# A nanobody against dehydrogenase/reductase SDR family member 6

A leucine stands among small alanines on one helix of dehydrogenase/reductase SDR family member 6, close to a loop that runs through lysine, proline and glycine. This patch is the site for a nanobody of 115 residues. All the structures and binding outcomes here come from computational prediction, and none from experiment.

Target sequence: MGRLDGKVIVVTAAAQGIGRASALAFAAEGAIVHASDINLDKLKEIEKPGAISVQKLDVTKKDDIIKYAEGIDHVDVIFNVAGMVHHGTILDCDEQSWDTVMNVNVKSMYFVISAFLPKMLEAKHGNIINMSSVASSRI

Starting nanobody: QVQLVESGGALVQPGGSLRLSCAASGFTSEWYIVRWYRQAPGKEREWVAGMIVDEDFTSYEDSVKGRFTISRDDARNTVYLQMNSLKPEDTAVYYCNVVTSRQYWGQGTQVTVSS

A model of the two together, with the target as the first chain:
């Protein structure tokens, strides 16, 4: 079996970017992937019944994350990916846009960890990987 | 009935190349994922390479990156593993794995790398 065979991995922001690439790589390596993103239409492009499940999730909504976690009985790995990126140069990025990206990314990781950590502690098993995908403005 | 049959395993010298084939028959469902695994004597089976069929996505275990290439021929319902620059530690039985809504395994083909 592969290193990830039978491992259950939760991947947030999986519709594009690092999240999408990671979800595909984990599944190619034998994992069962629970992929989430706010963009369900794009996310459905990677759905593979039995290997990659998909669900719409807005990681800025704490209650939605809690409900999402309640529907997943077992988890081996949480792969937290930030779901918001400011596109533009550093000269185009105002303070409000920067604060929004940072607050959403940090808060969403906290919400996801808080929702899943009790299950992992009860199982005495698990890994949490936090990926910062806050892209600075193009230089 | 669904069958996966691996072939192409052989004895080769270090630095040599082999191409493994996995011929599939009897599948009526869409393939989602194709993988290659290997099992050395006395060891657990380990993942070697994977392909997400519709995404044109491939991934490899670190020790085989740059040496092995997974590929697929849709017209012939066959999966390949091209193995270059073979090393003694690549000696194993190699298995193909096809994922639909269920997983399917071949019987394996022996690769031996020895001087």

Residues are numbered sequentially along each chain, without antibody numbering conventions. Every substitution is in the binder, and each design is compared with the parent sequence, meaning the best one so far.

## The helix face and the neighboring loop

What does G50M do in the binder's CDR2, where the glycine only grazes target A28? Predicted affinity decreases sharply. The methionine variant has no reliable pose, so its contacts cannot be read. Glycine probably leaves room for the target helix to approach, and a long side chain would fill that space. The parent sequence keeps G50.

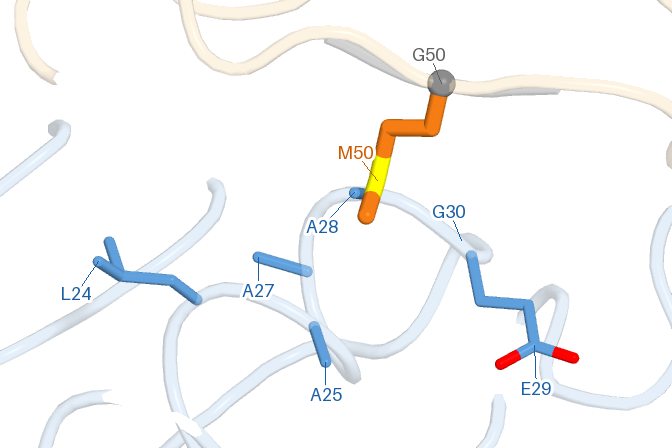
G50M is laid onto the parent's pose near target L24, A27, A28 and E29, with the old residue in gray, the new side chain in orange and target residues in blue. Here and below, any dashes link polar atoms that lie close in one sampled model; the discussion ignores those that don't recur across predictions.

Binder I52, also in CDR2, lies against target L24, A27 and A28. How does I52V compare? The calculation finds little difference, and isoleucine stays. Valine loses A27 but still meets L24 and A28, which suggests that a smaller hydrophobic group covers enough of this nonpolar face.

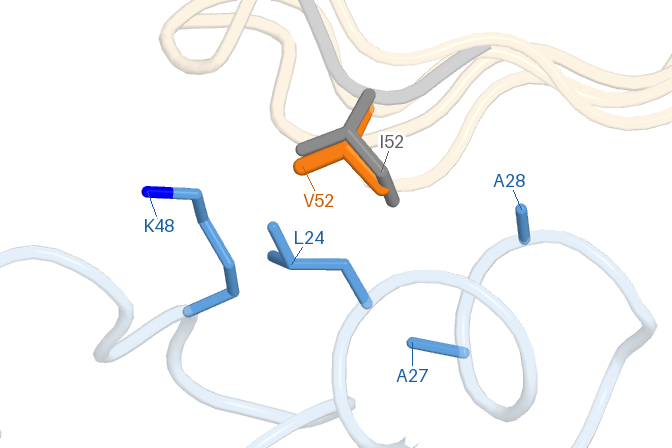
I52V is shown with target L24, A27, A28 and K48.

What follows from pairing Y32D with I52D? The CDR1 tyrosine rests on target K48 and P49, and the isoleucine on the helix. This design is disfavored by the calculation and set aside. D32 has no lasting contact, D52 retains only L24, and the pose shifts, with binder W47 giving up its packing on target A28 while new contacts form elsewhere. Placing a carboxylate against nonpolar side chains is plausibly costly, but the effects of the two substitutions cannot be separated.

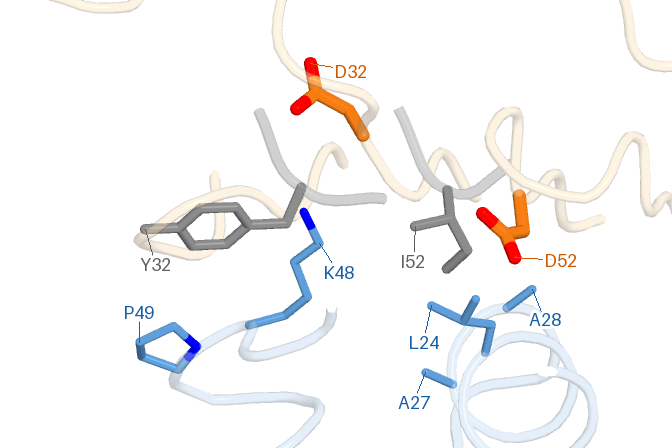
Y32D and I52D are shown with target L24, A27, A28, K48 and P49.

If Y32N alone replaces the ring that touches target K48 and P49, what happens? Predicted affinity is essentially unchanged, so the parent sequence stands. Asparagine still lies against K48 and forms a hydrogen bond to the P49 backbone. That bond, with small adjustments nearby, may offset the loss of aromatic surface.

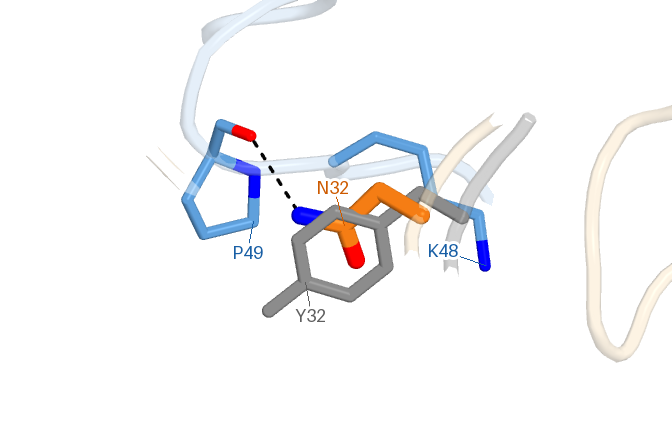
Y32N is shown beside target K48 and P49.

## CDR2 and the target's charged residues

Binder E55 forms a salt bridge with target R20 and touches L24, while binder F57 covers target L24, A25 and A28. What is the effect of E55D together with F57L? The calculation strongly disfavors the pair, and neither is kept. No dependable pose emerges. Both substitutions preserve chemical class, but aspartate has less reach and leucine lacks a broad, flat ring. Either change, or both, could be responsible.

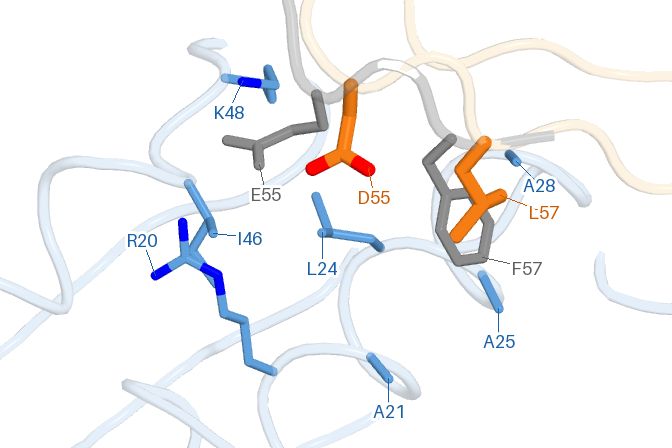
E55D and F57L are shown with target R20, A21, L24, A25, A28 and K48.

How does D54E fare, given that the binder's aspartate only brushes target K48? Predicted affinity decreases, and D54 remains. The glutamate finds no stable partner, although neighboring binder E55 gains a salt bridge with K48. These contacts do not readily explain the decrease; the shorter aspartate may suit the shape of the CDR2 turn.

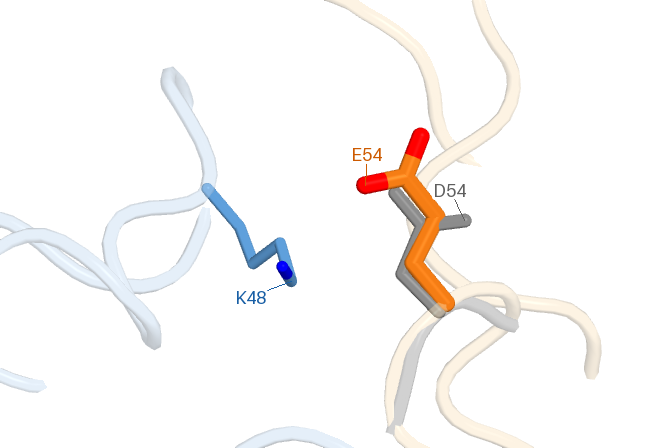
D54E is shown near target K48.

## CDR1, CDR3 and the end of the helix

Binder I33 in CDR1 presses on target A27, and T100 in CDR3 lightly touches target P49. What comes of combining I33V and T100S? Predicted affinity increases, and this design becomes the parent sequence.

V33 makes only glancing contact with target A27, A28 and A51, and S100 still just reaches P49. The new contacts appear elsewhere: binder V99 settles on target G50, and the backbone of binder S101 hydrogen-bonds to that of target P49. Trimming a methyl group at each position may let CDR3 approach the target loop, though this comparison cannot credit either substitution alone.

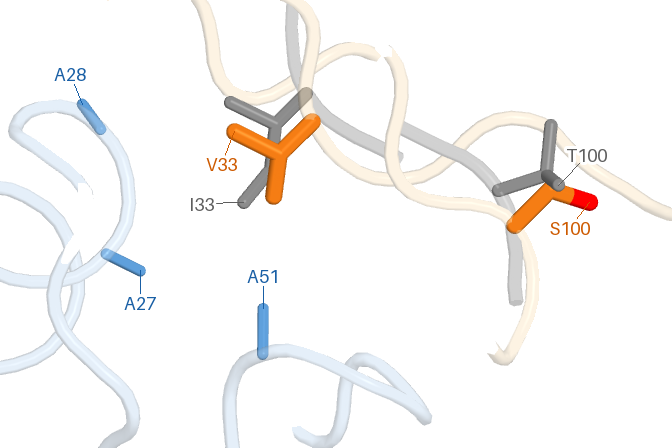
I33V and T100S are shown with target A27, A28 and A51.

In the new parent sequence, binder R35 donates a hydrogen bond to the backbone of target A27 and lies against G30. What does R35L do? There is a large decrease in predicted affinity, so arginine is retained. The variant cannot be placed on the target with confidence. Backbone carbonyls near the end of a helix often lack partners, and arginine can reach and satisfy them. Leucine cannot, which probably accounts for the loss.

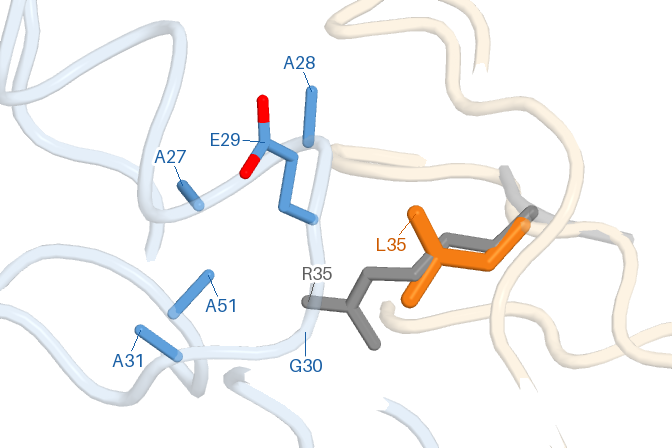
R35L is laid onto the parent's pose near target A27, A28, E29, G30 and A31.

## CDR2 along the helix

With V33 and S100 present, binder I52 touches target K48 as well as L24, A27 and A28. Where does I52V land in this setting? It is neither favored nor disfavored by the calculation, and the parent sequence is unchanged. Valine again loses only A27, while binder E55 gains packing against target K48. The contact between position 52 and A27 appears dispensable.

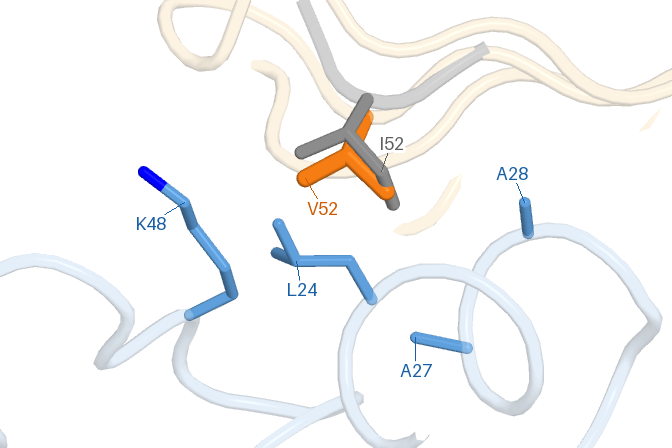
I52V is shown among target L24, A27, A28 and K48.

What about V33I with E55V? Binder V33 skims target A27, A28 and A51, while E55 forms salt bridges with target R20 and K48 and touches L24. Predicted affinity decreases, and both substitutions are dropped. I33 rests on A27 again, and V55 keeps L24 but cannot pair with a positive charge. Binder I52 also loses A27, and binder S59 loses a hydrogen bond to target E29. The missing charge and the added bulk at 33 are both plausible causes.

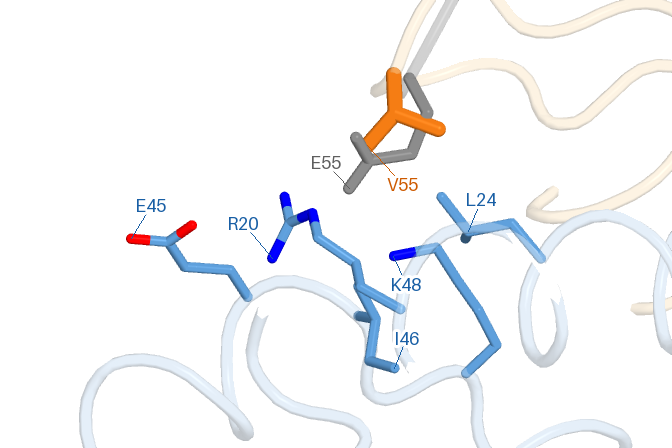
E55V is shown with target R20, L24, E45, I46 and K48.

## The proline loop and adjoining strand

Binder S101 meets target P49 through a hydrogen bond between their backbones. What changes with S101F? Predicted affinity holds about level, and serine stays for now. Phenylalanine preserves the bond and adds packing against P49. Aromatic rings often sit well on proline, but any benefit here seems small or offset by another cost.

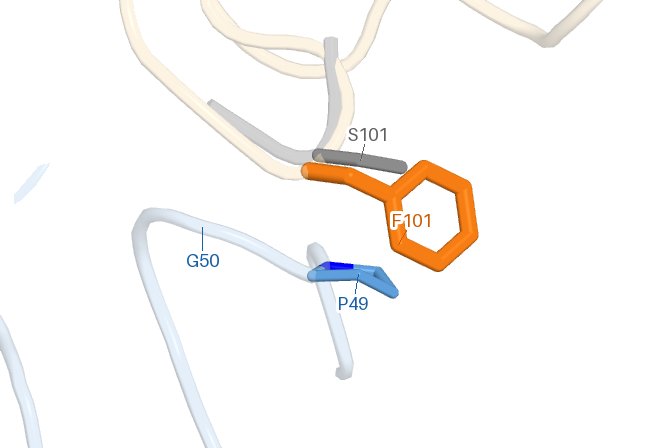
S101F is shown beside target P49 and G50.

And S101G, at the same serine whose backbone bonds to target P49? This design is favored by the calculation and becomes the parent sequence, carrying V33, S100 and G101. The backbone bond persists. Binder V33 now sits against target K48 and A51, and V99 extends onto A51, while Y32 leaves P49. Since the much larger phenylalanine is tolerated, simple crowding is an unlikely explanation. Glycine's backbone freedom may instead let CDR3 and nearby CDR1 settle more closely on the target.

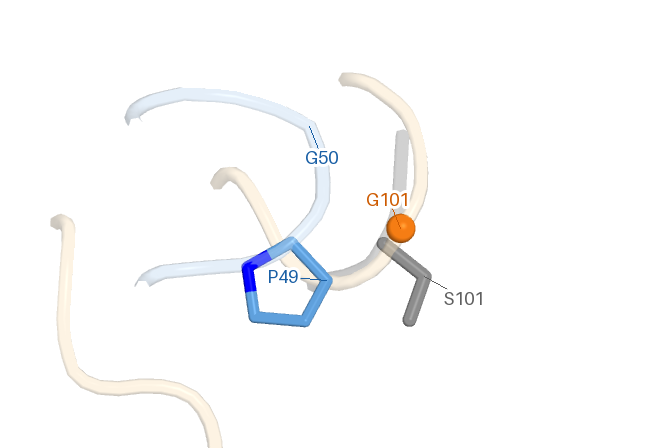
S101G is shown beside target P49 and G50.

Binder V33 now contacts target K48 and A51. How does V33I perform by itself? The calculation disfavors it, so valine is kept. Isoleucine touches A27 and K48 but not A51. Binder Y32 regains target P49, but V99 loses A51, F57 loses L24, and S59 loses its bond to E29. The extra methyl group seems to wedge the surfaces slightly apart. This isolates a preference for valine over isoleucine, at least in this parent sequence.

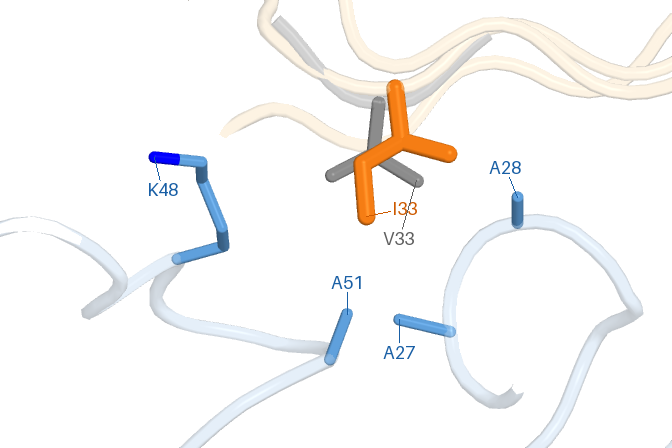
V33I is shown with target A27, A28, K48 and A51.

The binder's G50 sits just within reach of target A28, and its V99 covers target G50 and A51. What results from G50A plus V99S? Predicted affinity decreases greatly, and the parent sequence stands. Binder A50 packs against A28, S99 scarcely reaches A51, and binder S59 loses its bond to target E29. Serine gives up valine's nonpolar cover, and even a methyl group at 50 might hold the helix away, consistent with G50M. The share due to each is unresolved.

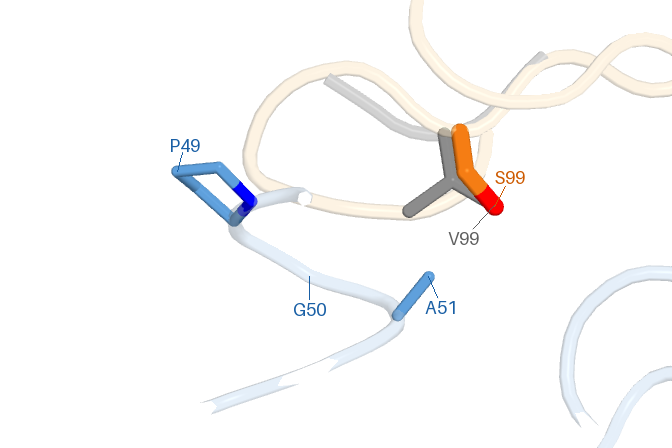
V99S is shown with target P49, G50 and A51.

## Position 52 with other parts of the interface

How does I52V behave alongside S100I? Binder I52 lies on target L24, A27 and A28, and S100 is at the fringe of P49. The pair is disfavored by the calculation and is not carried forward. V52 trades A27 for K48, while I100 still hardly touches P49. Because I52V is neutral in earlier parent sequences, suspicion falls on S100I, which adds hydrophobic bulk with little to bury it against. Neither substitution is tested alone in this background, however.

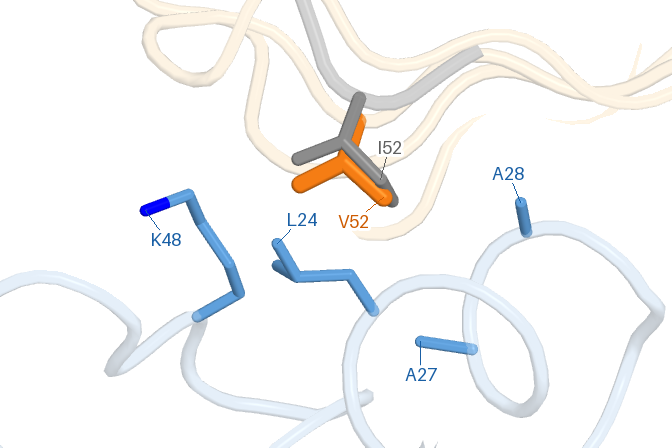
I52V is shown with target L24, A27, A28 and K48.

What does the calculation make of I52L with S59M, replacing an isoleucine on target L24, A27 and A28 and a serine hydrogen-bonded to target E29? Predicted affinity barely moves, so the parent sequence is retained. L52 contacts L24, A28 and K48, and M59 exchanges the hydrogen bond for packing on A25. Binder E55 switches its salt bridge from target R20 to K48, and Y32 loses K48. The gains and losses may roughly cancel.

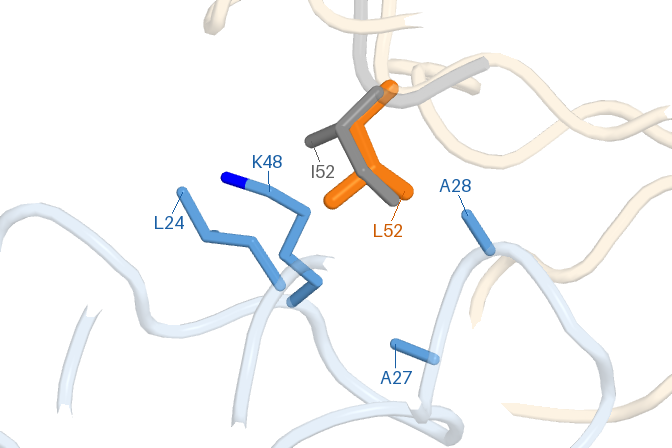
I52L is shown with target L24, A27, A28 and K48.

## What the target wants from a binder

The best design carries I33V, T100S and S101G. Its predicted affinity is far higher than that of the starting nanobody, and its modelled interface is moderately confident.

Final sequence: QVQLVESGGALVQPGGSLRLSCAASGFTSEWYVVRWYRQAPGKEREWVAGMIVDEDFTSYEDSVKGRFTISRDDARNTVYLQMNSLKPEDTAVYYCNVVSGRQYWGQGTQVTVSS

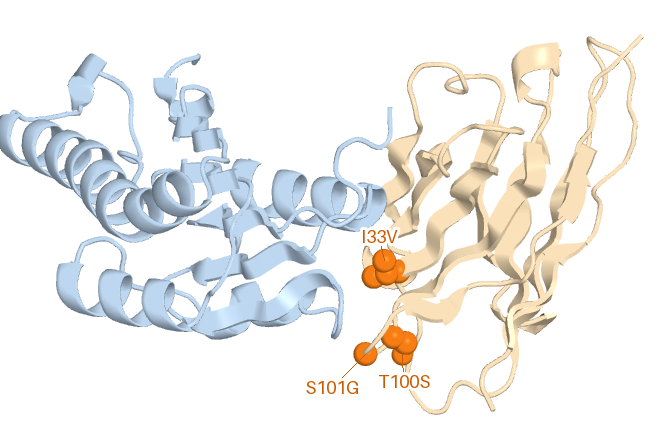
The whole final complex is shown with the target in pale blue, the binder in pale orange and the side chains that differ from the start as orange spheres.

Along the target helix, the predictions favor close nonpolar cover of L24, A25, A27 and A28. Binder F57 and an aliphatic residue at 52 provide it, with isoleucine and valine about equivalent. They also favor glycine at binder position 50 and R35 bonding to the target backbone at A27. Framework W47 on target A28 and E29, and Y37 on target D5, extend the interface but are untested.

At the target's loop and strand, from K48 to A51, the predictions favor compact residues: binder V33 and V99 for packing, and a flexible G101 whose backbone bonds to P49. Position 32 accepts tyrosine or asparagine. At the charged rim, binder D54 and E55 pair with target K48 and R20 in the final model, although the R20 bridge and the bond from binder S59 to target E29 appear replaceable.

The single substitutions to avoid are methionine at 50, leucine at 35, glutamate at 54 and isoleucine at 33. Evidence from paired substitutions, which is less certain, also argues against aspartates at 32 and 52, shortening or neutralizing E55, removing the F57 ring, alanine at 50, serine at 99 and isoleucine at 100.